# A minibinder's sheet against a DUF302 protein

The starting design is a 79-residue minibinder that lays the face of a β-sheet against a DUF302 domain-containing protein from Pseudomonadota.

Target: MTQDLIQVDYAEPSVSEDQCVVRSTLGFHATIDRLKREIETLDMGVIHEINPQMLLERGGYSILGARQILFFHPRYAARLLALDPAAFPEIPLKAVVMEGRDGAITVRCRRVESLFKPYPALQELAAELSEKVGKLFATVS

Starting binder: MKYKIFFYIDPYDSEELGERRYRITKAVYPVDDNGLAGEQQTFDLDEEQMAEFLAKYGEHIKDELEQGKNVLLEVEVED

The two are predicted to dock like this:
């Protein structure tokens, strides 16, 4: 039995200085696997992996490859709360692996400095986490 | 009690392992749950494991998977 899905027609992605974006040299699933392993190597943990393709298909829509990887470490969460608990909504960090219409695989996340900009007490933590995210993204680019 | 299990099945050719693999996202809901998302679990099956999976849950999707198509499979099970 064939169900008709609405194919989502992607707009051109905007470019933002508030995002980290790299083009992966690996295939879609290989990129996801590398990111999850390298998160652990950087002494952080994968909290959850979300499959938006599955969720959208249940709603009647089809999209290209996409996964969202939530990650953090309890010591960073504890440190954030001790410095400014108002920032709790900004964590865990989220990396998104996406297939584009041209077949390119990209990895995106918000820059930690941008996430933490409203919180002056968190600027040293932001620099530390931003360095880890940079190393993470370098592993697939 | 009756549950719905959704399997999103994503066939791919693993260059690292040199074989066809099947990445599966699984989510389980009670049959009367209107929630959009439950806890998702992700795992891989090789060809032999996939054949066992299809024998249990879904011989009817075998042709689509052999064509390399992603398939959303819904099954109802009783506890």
């Amino acid at each position: 039995m064939t169900q008709d899905l609405i194919q989502v027609d992607y707009a051109e992605p905007s470019v933002s200085e508030d995002q980290c974006v790299v083009r992966s040299t690996l295939g879609f699933h290989a990129t996801i696997d590398r990111l999850k392993r390298e998160i652990e190597t950087l002494d952080m943990g994968v909290i959850h992996e979300i499959n938006p393709q599955m969720l959208l298909e249940r709603g009647g829509y089809s999209i290209l490859g996409a996964r969202q990887i939530l990650f953090f470490h309890p010591r960073y969460a504890a440190r954030l709360l001790a410095l400014d608990p108002a920032a709790f909504p900004e964590i865990p960090l989220k990396a998104v692996v996406m297939e584009g219409r041209d077949g390119a695989i990209t990895v995106r996340c918000r820059r930690v400095e941008s996430l933490f900009k409203p919180y002056p007490a968190l600027q040293e933590l932001a620099a530390e986490l931003s360095e880890k995210v940079g190393k993470l993204f370098a592993t697939v680019s | 009690m009756k549950y719905k299990i959704f399997f999103y099945i994503d066939p791919y050719d693993s260059e690292e392992l040199g074989e066809r693999r099947y990445r599966i996202t699984k989510a389980v809901y009670p049959v009367d749950d209107n929630g959009l998302a439950g806890e998702q679990q992700t795992f891989d099956l090789d060809e032999e494991q996939m054949a066992e999976f299809l024998a249990k849950y879904g011989e009817h999707i075998k042709d689509e998977l052999e064509q390399g198509k992603n398939v959303l499979l819904e099954v109802e099970v009783e506890d």

The binder's Phe6, Tyr8 and Leu72 cover a target helix bearing Gln53, Met54, Glu57 and Arg58, while its Tyr29 hydrogen-bonds to that arginine. Its Thr25 and Gln40 hold the target's Asn51 loop. Its Asp10, Tyr12 and Arg23 surround the target's His29, with Asp10 and Arg23 forming salt bridges to Arg67 and Asp33 respectively.

Every structure and binding change here comes from computation, not measurement. Each round makes swaps in the incumbent, the best binder so far, and is compared with it.

## Along the Met54 helix

Is the variant with Phe6→Ala and Phe7→Leu predicted to be the better binder? No, it is predicted to be comparable, and the incumbent stays. Alanine gives up most of the ring's contact with the target's Met54 and Arg58, while position 7 only grazes Met54 either way. New bonds to Arg58 from the binder's Glu74 and Gly35 backbone may compensate.

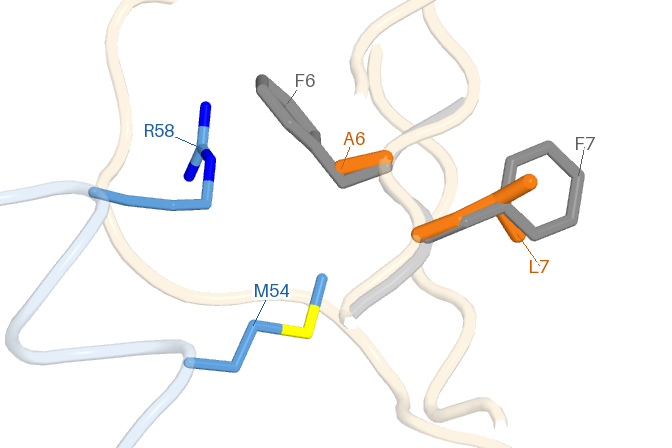
Phe6→Ala and Phe7→Leu near the target's Met54 and Arg58, with old side chains gray, new ones orange and target residues blue. These views use one predicted model apiece and draw its polar contacts as dashes; the description keeps to bonds found in a majority of the models.

What happens to binding when the binder carries Tyr29→Gln and Val31→Ala? Predicted binding improves, and both swaps carry forward. Gln29 keeps the hydrogen bond to the target's Arg58 without the ring's bulk, and position 31 stays clear of the target. The binder's Gly35 backbone and Leu36 now reach Arg58, so the slimmer side chain may let that loop settle closer.

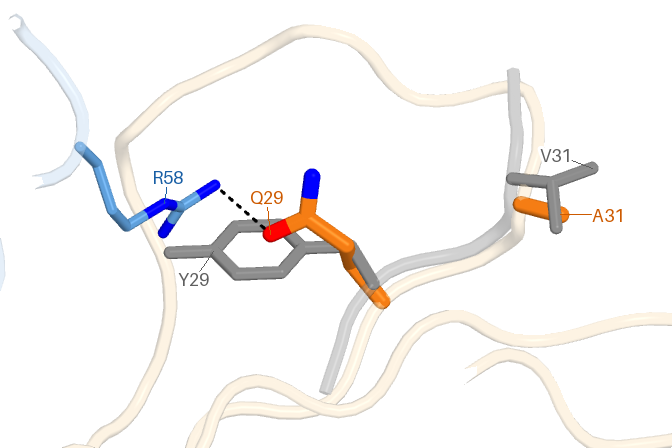
Tyr29→Gln and Val31→Ala, with the target's Arg58.

What is the expected outcome of Tyr8→Gln and Leu72→Lys? Probably diminished binding, so the incumbent stands. Gln8 hydrogen-bonds to the target's Asn51 and Gln53 but lacks the ring that rested on Gln53 and Met54. Lys72 touches Glu57 while abandoning Met54 and Arg58. With the binder's Phe6 also leaving Met54, the likely cost is an uncovered hydrophobic surface.

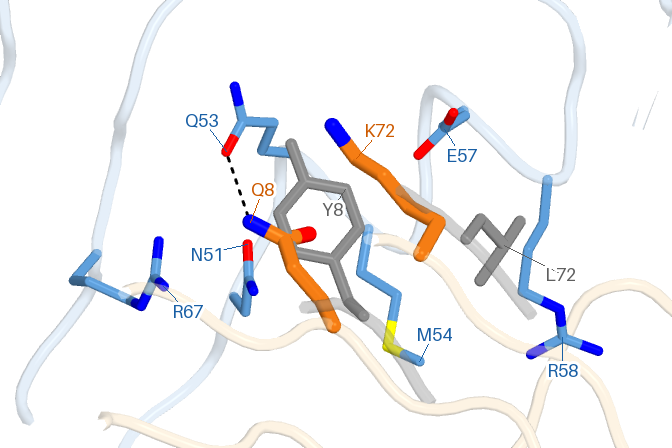
Tyr8→Gln and Leu72→Lys beside the target's Asn51, Gln53, Met54, Glu57 and Arg58.

## From His29 across to Arg58

How does a variant with Asp10→Glu, Ile24→Val, Ala27→Gln and Ala37→Gly fare? It fares better in the prediction and becomes the incumbent. The longer Glu10 keeps aspartate's links to the target's His29 and Arg67 and adds a hydrogen bond to Asn51. Where alanine only brushed Met54, Gln27 lies against it and hydrogen-bonds to Arg58. Positions 24 and 37 make no lasting contact. Extra reach plausibly helps, though no single swap can take the credit.

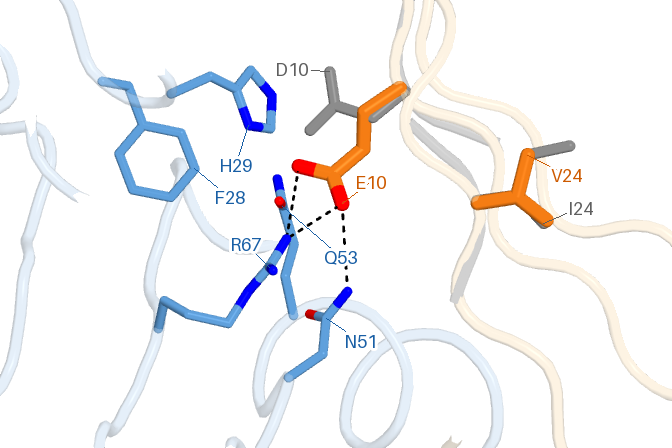
Asp10→Glu and Ile24→Val, with the target's His29, Asn51 and Arg67.

Are Ser14→Asn, Leu36→Phe and Gly38→Ala together expected to raise affinity, lower it or leave it alone? They raise predicted affinity, and all three are kept. Leu36 touched the target's Arg58, and Phe36 extends that contact to Gly59. A flat ring suits the surface beside a glycine, where no side chain is in the way. Positions 14 and 38 stay off the target, though indirect effects remain possible.

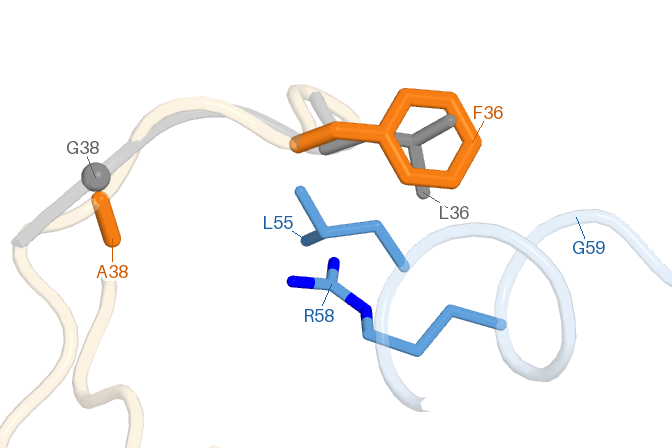
Leu36→Phe and Gly38→Ala, with the target's Leu55, Arg58 and Gly59.

Would the binder lose grip with Phe6→Tyr, Phe7→Trp, Arg23→Met and Thr25→Asp? Yes, its modelled grip loosens, and the swaps are dropped. Tyr6 still meets the target's Arg58, while Trp7 has no lasting contact. Met23 stays on His29 but cannot keep the salt bridge to Asp33. Asp25 retains the Asn51 bond, leaves Met54 and pairs with Arg67. The binder's Glu10 loses its own bridge to Arg67, suggesting that the acids compete.

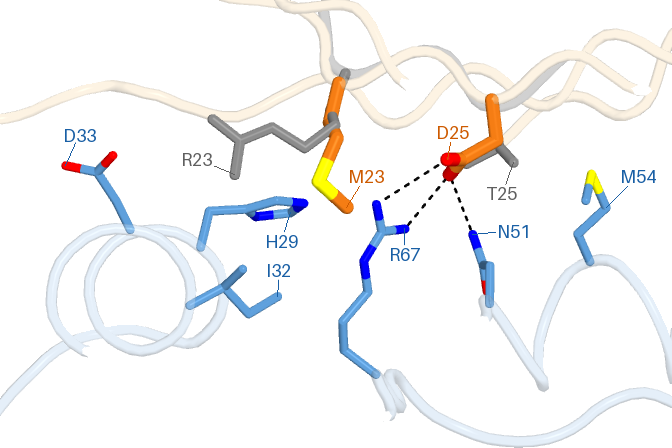
Thr25→Asp and Arg23→Met among the target's His29, Asp33, Asn51, Met54 and Arg67.

Is the variant with Gln27→Ala and Gln29→Tyr predicted to bind better? No, it is predicted to be far worse and is set aside. Both swaps restore starting residues. Ala27 loses the hydrogen bond to the target's Arg58 and most contact with Met54. Tyr29 bonds to Arg58 and leans against it, yet evidently cannot stand in for the glutamine pair.

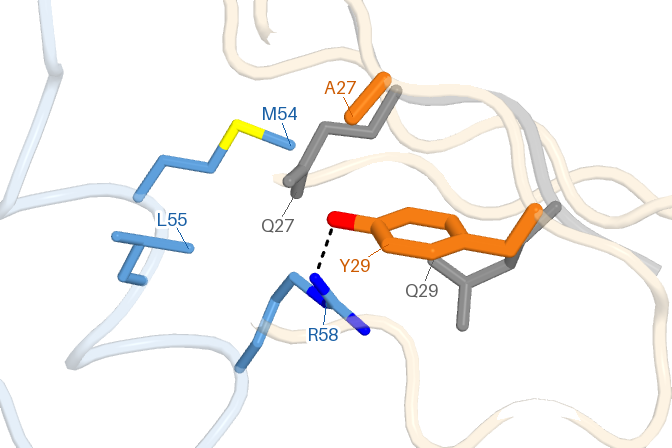
Gln27→Ala and Gln29→Tyr beside the target's Met54, Leu55 and Arg58.

What happens with Phe7→Trp, Glu10→Asp, Phe36→Asp and Leu72→Glu? Predicted binding deteriorates sharply, leaving the incumbent in place. The variant cannot be placed reliably on the target, so its contacts are unknown. Acids replace hydrophobic residues that covered the target's Met54, Arg58 and Gly59, and Glu72 could also repel Glu57, but these are only chemical guesses.

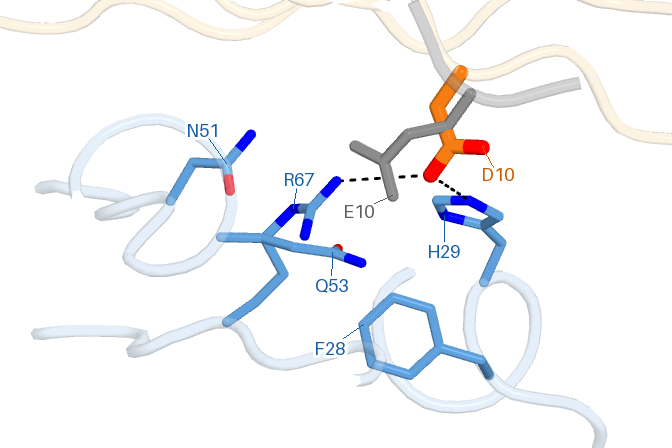
Glu10→Asp, with the target's His29, Asn51 and Arg67.

## Charged residues around the rim

What is the expected outcome of Phe6→Arg, Tyr12→Leu and Phe36→Trp? Probably much weaker binding, so none is kept. Arg6 still touches the target's Arg58 but brings a like charge close to it. Leu12 maintains contact with His29, while Trp36 keeps Arg58 and loses Gly59. The binder's Tyr8, Glu10 and Glu16 also lose polar links, perhaps because repulsion shifts the fit.

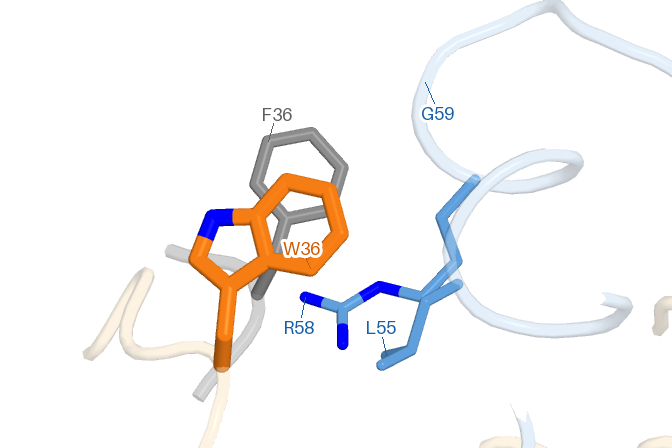
Phe36→Trp beside the target's Leu55, Arg58 and Gly59.

How do Tyr12→Arg, Thr42→Glu, Asn70→Thr and Leu72→Met fare against the incumbent? Far worse in the model, and they are discarded. Arg12 stays on the target's His29 and gains a salt bridge to Asp33, Met72 preserves leucine's contacts, and Thr70 loses a faint touch on Gln53. Glu42, however, presses an acid against the target's Glu49, which threonine only skimmed. That repulsion may explain why the binder's Thr25 and Gln40 sit less snugly on Asn51.

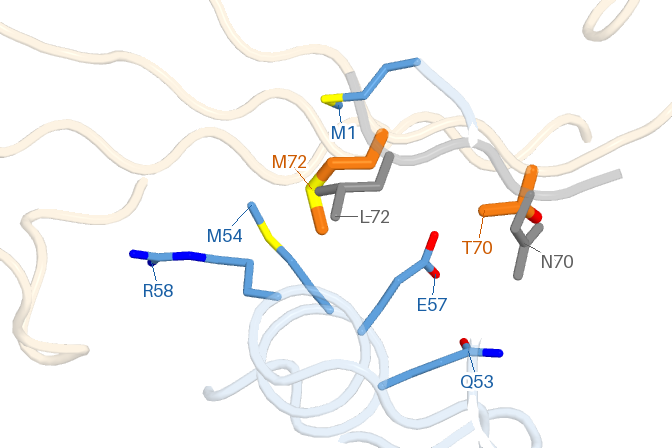
Leu72→Met and Asn70→Thr near the target's Gln53, Met54, Glu57 and Arg58.

Do Phe6→Tyr, Glu10→Asp, Gln27→Ala and Gly35→Asp raise, lower or preserve expected affinity? They lower it, so the incumbent holds. Tyr6 and the Asp35 backbone keep the existing contacts with the target's Arg58. Asp10 retains His29 and Arg67 but falls short of Asn51, and Ala27 again gives up Arg58 and most of Met54. The pattern supports a preference for longer side chains at 10 and 27.

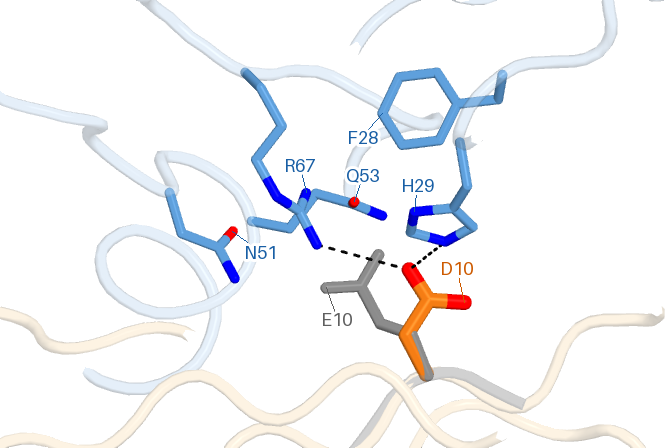
Glu10→Asp among the target's His29, Asn51, Gln53 and Arg67.

## The sheet facing Gln53 and Met54

Would Tyr8→Ala, Tyr12→Val and Asn70→Val cost the binder its grip? Yes, the predicted grip loosens greatly, and the variant is dropped. Ala8 still touches the target's Met54 but loses the Gln53 hydrogen bond and the ring's contact with Gln53 and Glu57. Val12 remains on His29, and Val70 merely skims the helix. The missing Tyr8 ring is the likeliest cause.

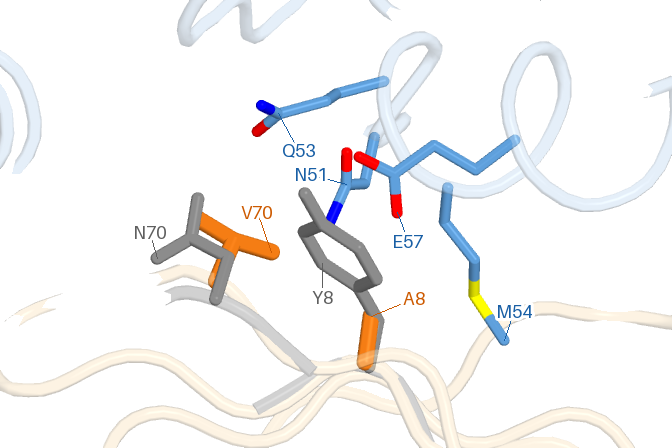
Tyr8→Ala and Asn70→Val near the target's Gln53, Met54 and Glu57.

Is the variant with Phe7→Trp, Tyr8→Arg and Leu72→Phe predicted to be the better binder? No, it is predicted to be much worse, and nothing carries forward. Trp7 remains marginal, and Phe72 meets the same target residues as leucine. Arg8 spans tyrosine's patch and forms a salt bridge with the target's Glu57, but loses the Gln53 hydrogen bond and approaches the positive Arg67. A new salt bridge may be a poor trade with a like charge nearby.

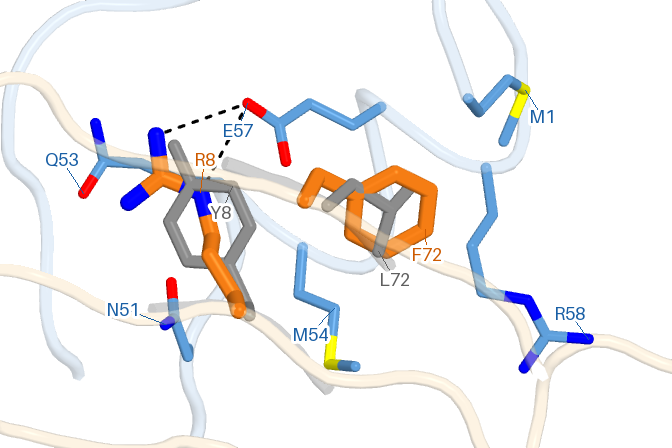
Tyr8→Arg and Leu72→Phe against the target's Gln53, Met54, Glu57 and Arg58.

What happens with Gln27→Ala, Gln29→Leu, Gly35→Ser and Gln41→Ile? Computed binding deteriorates, and the incumbent remains. Neither Ala27 nor Leu29 can hydrogen-bond to the target's Arg58 as the glutamines did, and cover over Met54 shifts as Ala27 and the binder's Leu72 withdraw. Ser35 keeps its backbone bond, while position 41 stays off the target. The lost glutamine bonds probably matter most.

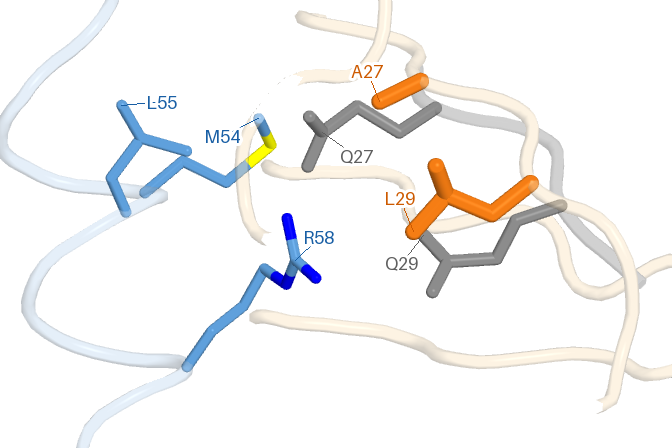
Gln27→Ala and Gln29→Leu beside the target's Met54, Leu55 and Arg58.

What is the expected outcome of Phe6→Leu and Leu72→Ile? Probably greatly diminished binding, so neither is adopted. Leu6 keeps contact with the target's Arg58. Ile72 also retains Arg58 but leaves Met54 and Glu57, and the binder's Tyr8 loses its Gln53 bond. Isoleucine branches nearer the backbone than leucine, so shape may matter here as well as hydrophobicity.

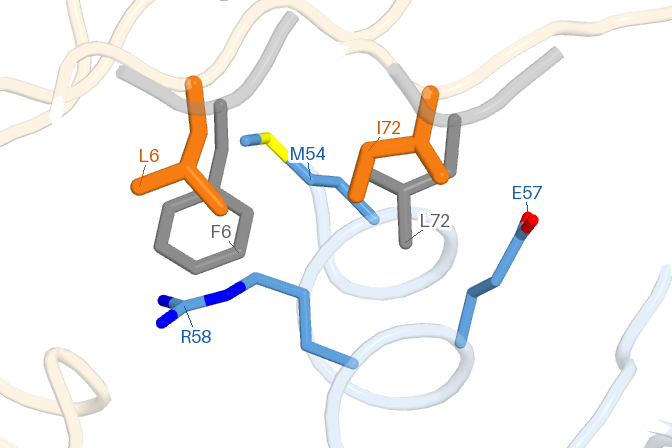
Leu72→Ile and Phe6→Leu against the target's Met54, Glu57 and Arg58.

How does a variant with Tyr8→His, Glu10→Tyr, Tyr12→Arg and Gln27→Arg fare? Far worse by prediction, and the incumbent stays. No dependable bound arrangement emerges, so contacts cannot explain the result. Plausibly, removing the acid that paired with the target's Arg67 and placing an arginine beside Arg58 both hurt.

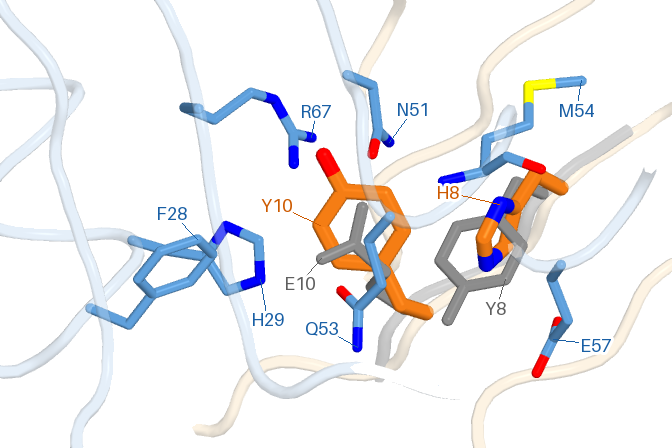
Tyr8→His and Glu10→Tyr, with the variant laid onto the incumbent's pose, near the target's His29, Asn51, Gln53, Met54 and Arg67.

## What this surface wants

The best design is the one from round five, carrying the swaps of rounds two, four and five. It is predicted to bind far better than the start, with a confidently modelled interface.

Final binder: MKYKIFFYIEPYDNEELGERRYRVTKQVQPADDNGFGAEQQTFDLDEEQMAEFLAKYGEHIKDELEQGKNVLLEVEVED

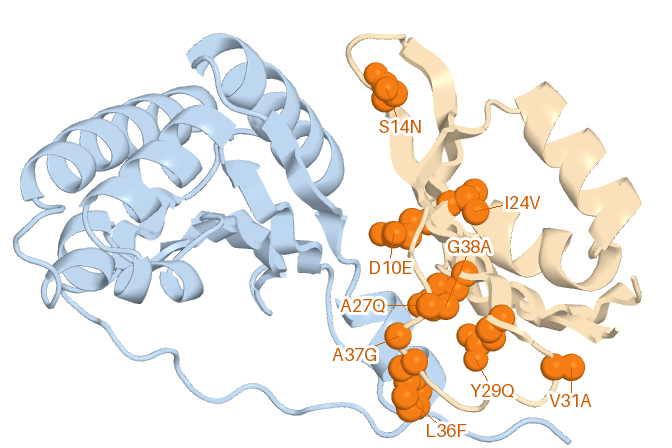
The final complex, with the target pale blue, the binder pale orange and side chains that differ from the start as orange spheres.

Because swaps came in groups, preferences at single positions are inferences. On the target's Met54 helix, the predictions favor Tyr8, which combines a broad ring with a hydrogen bond to Gln53, alongside Leu72. Around the target's Arg58, they favor neutral hydrogen-bonding glutamines at 27 and 29, with Phe36 reaching over to Gly59.

Toward the target's His29, they favor an acid at binder position 10 long enough to link His29, Asn51 and Arg67, with Tyr12 beside it and Arg23 pairing with Asp33. The binder's Thr25 and Gln40 hold Asn51, and its Glu16 pairs with the target's Arg37.

The predictions disfavor uncovering Met54, shortening binder positions 8, 10 or 27, and adding a rival acid at 25. They also argue against positive charges beside the target's Arg58 or Arg67, and a negative one beside its Glu49.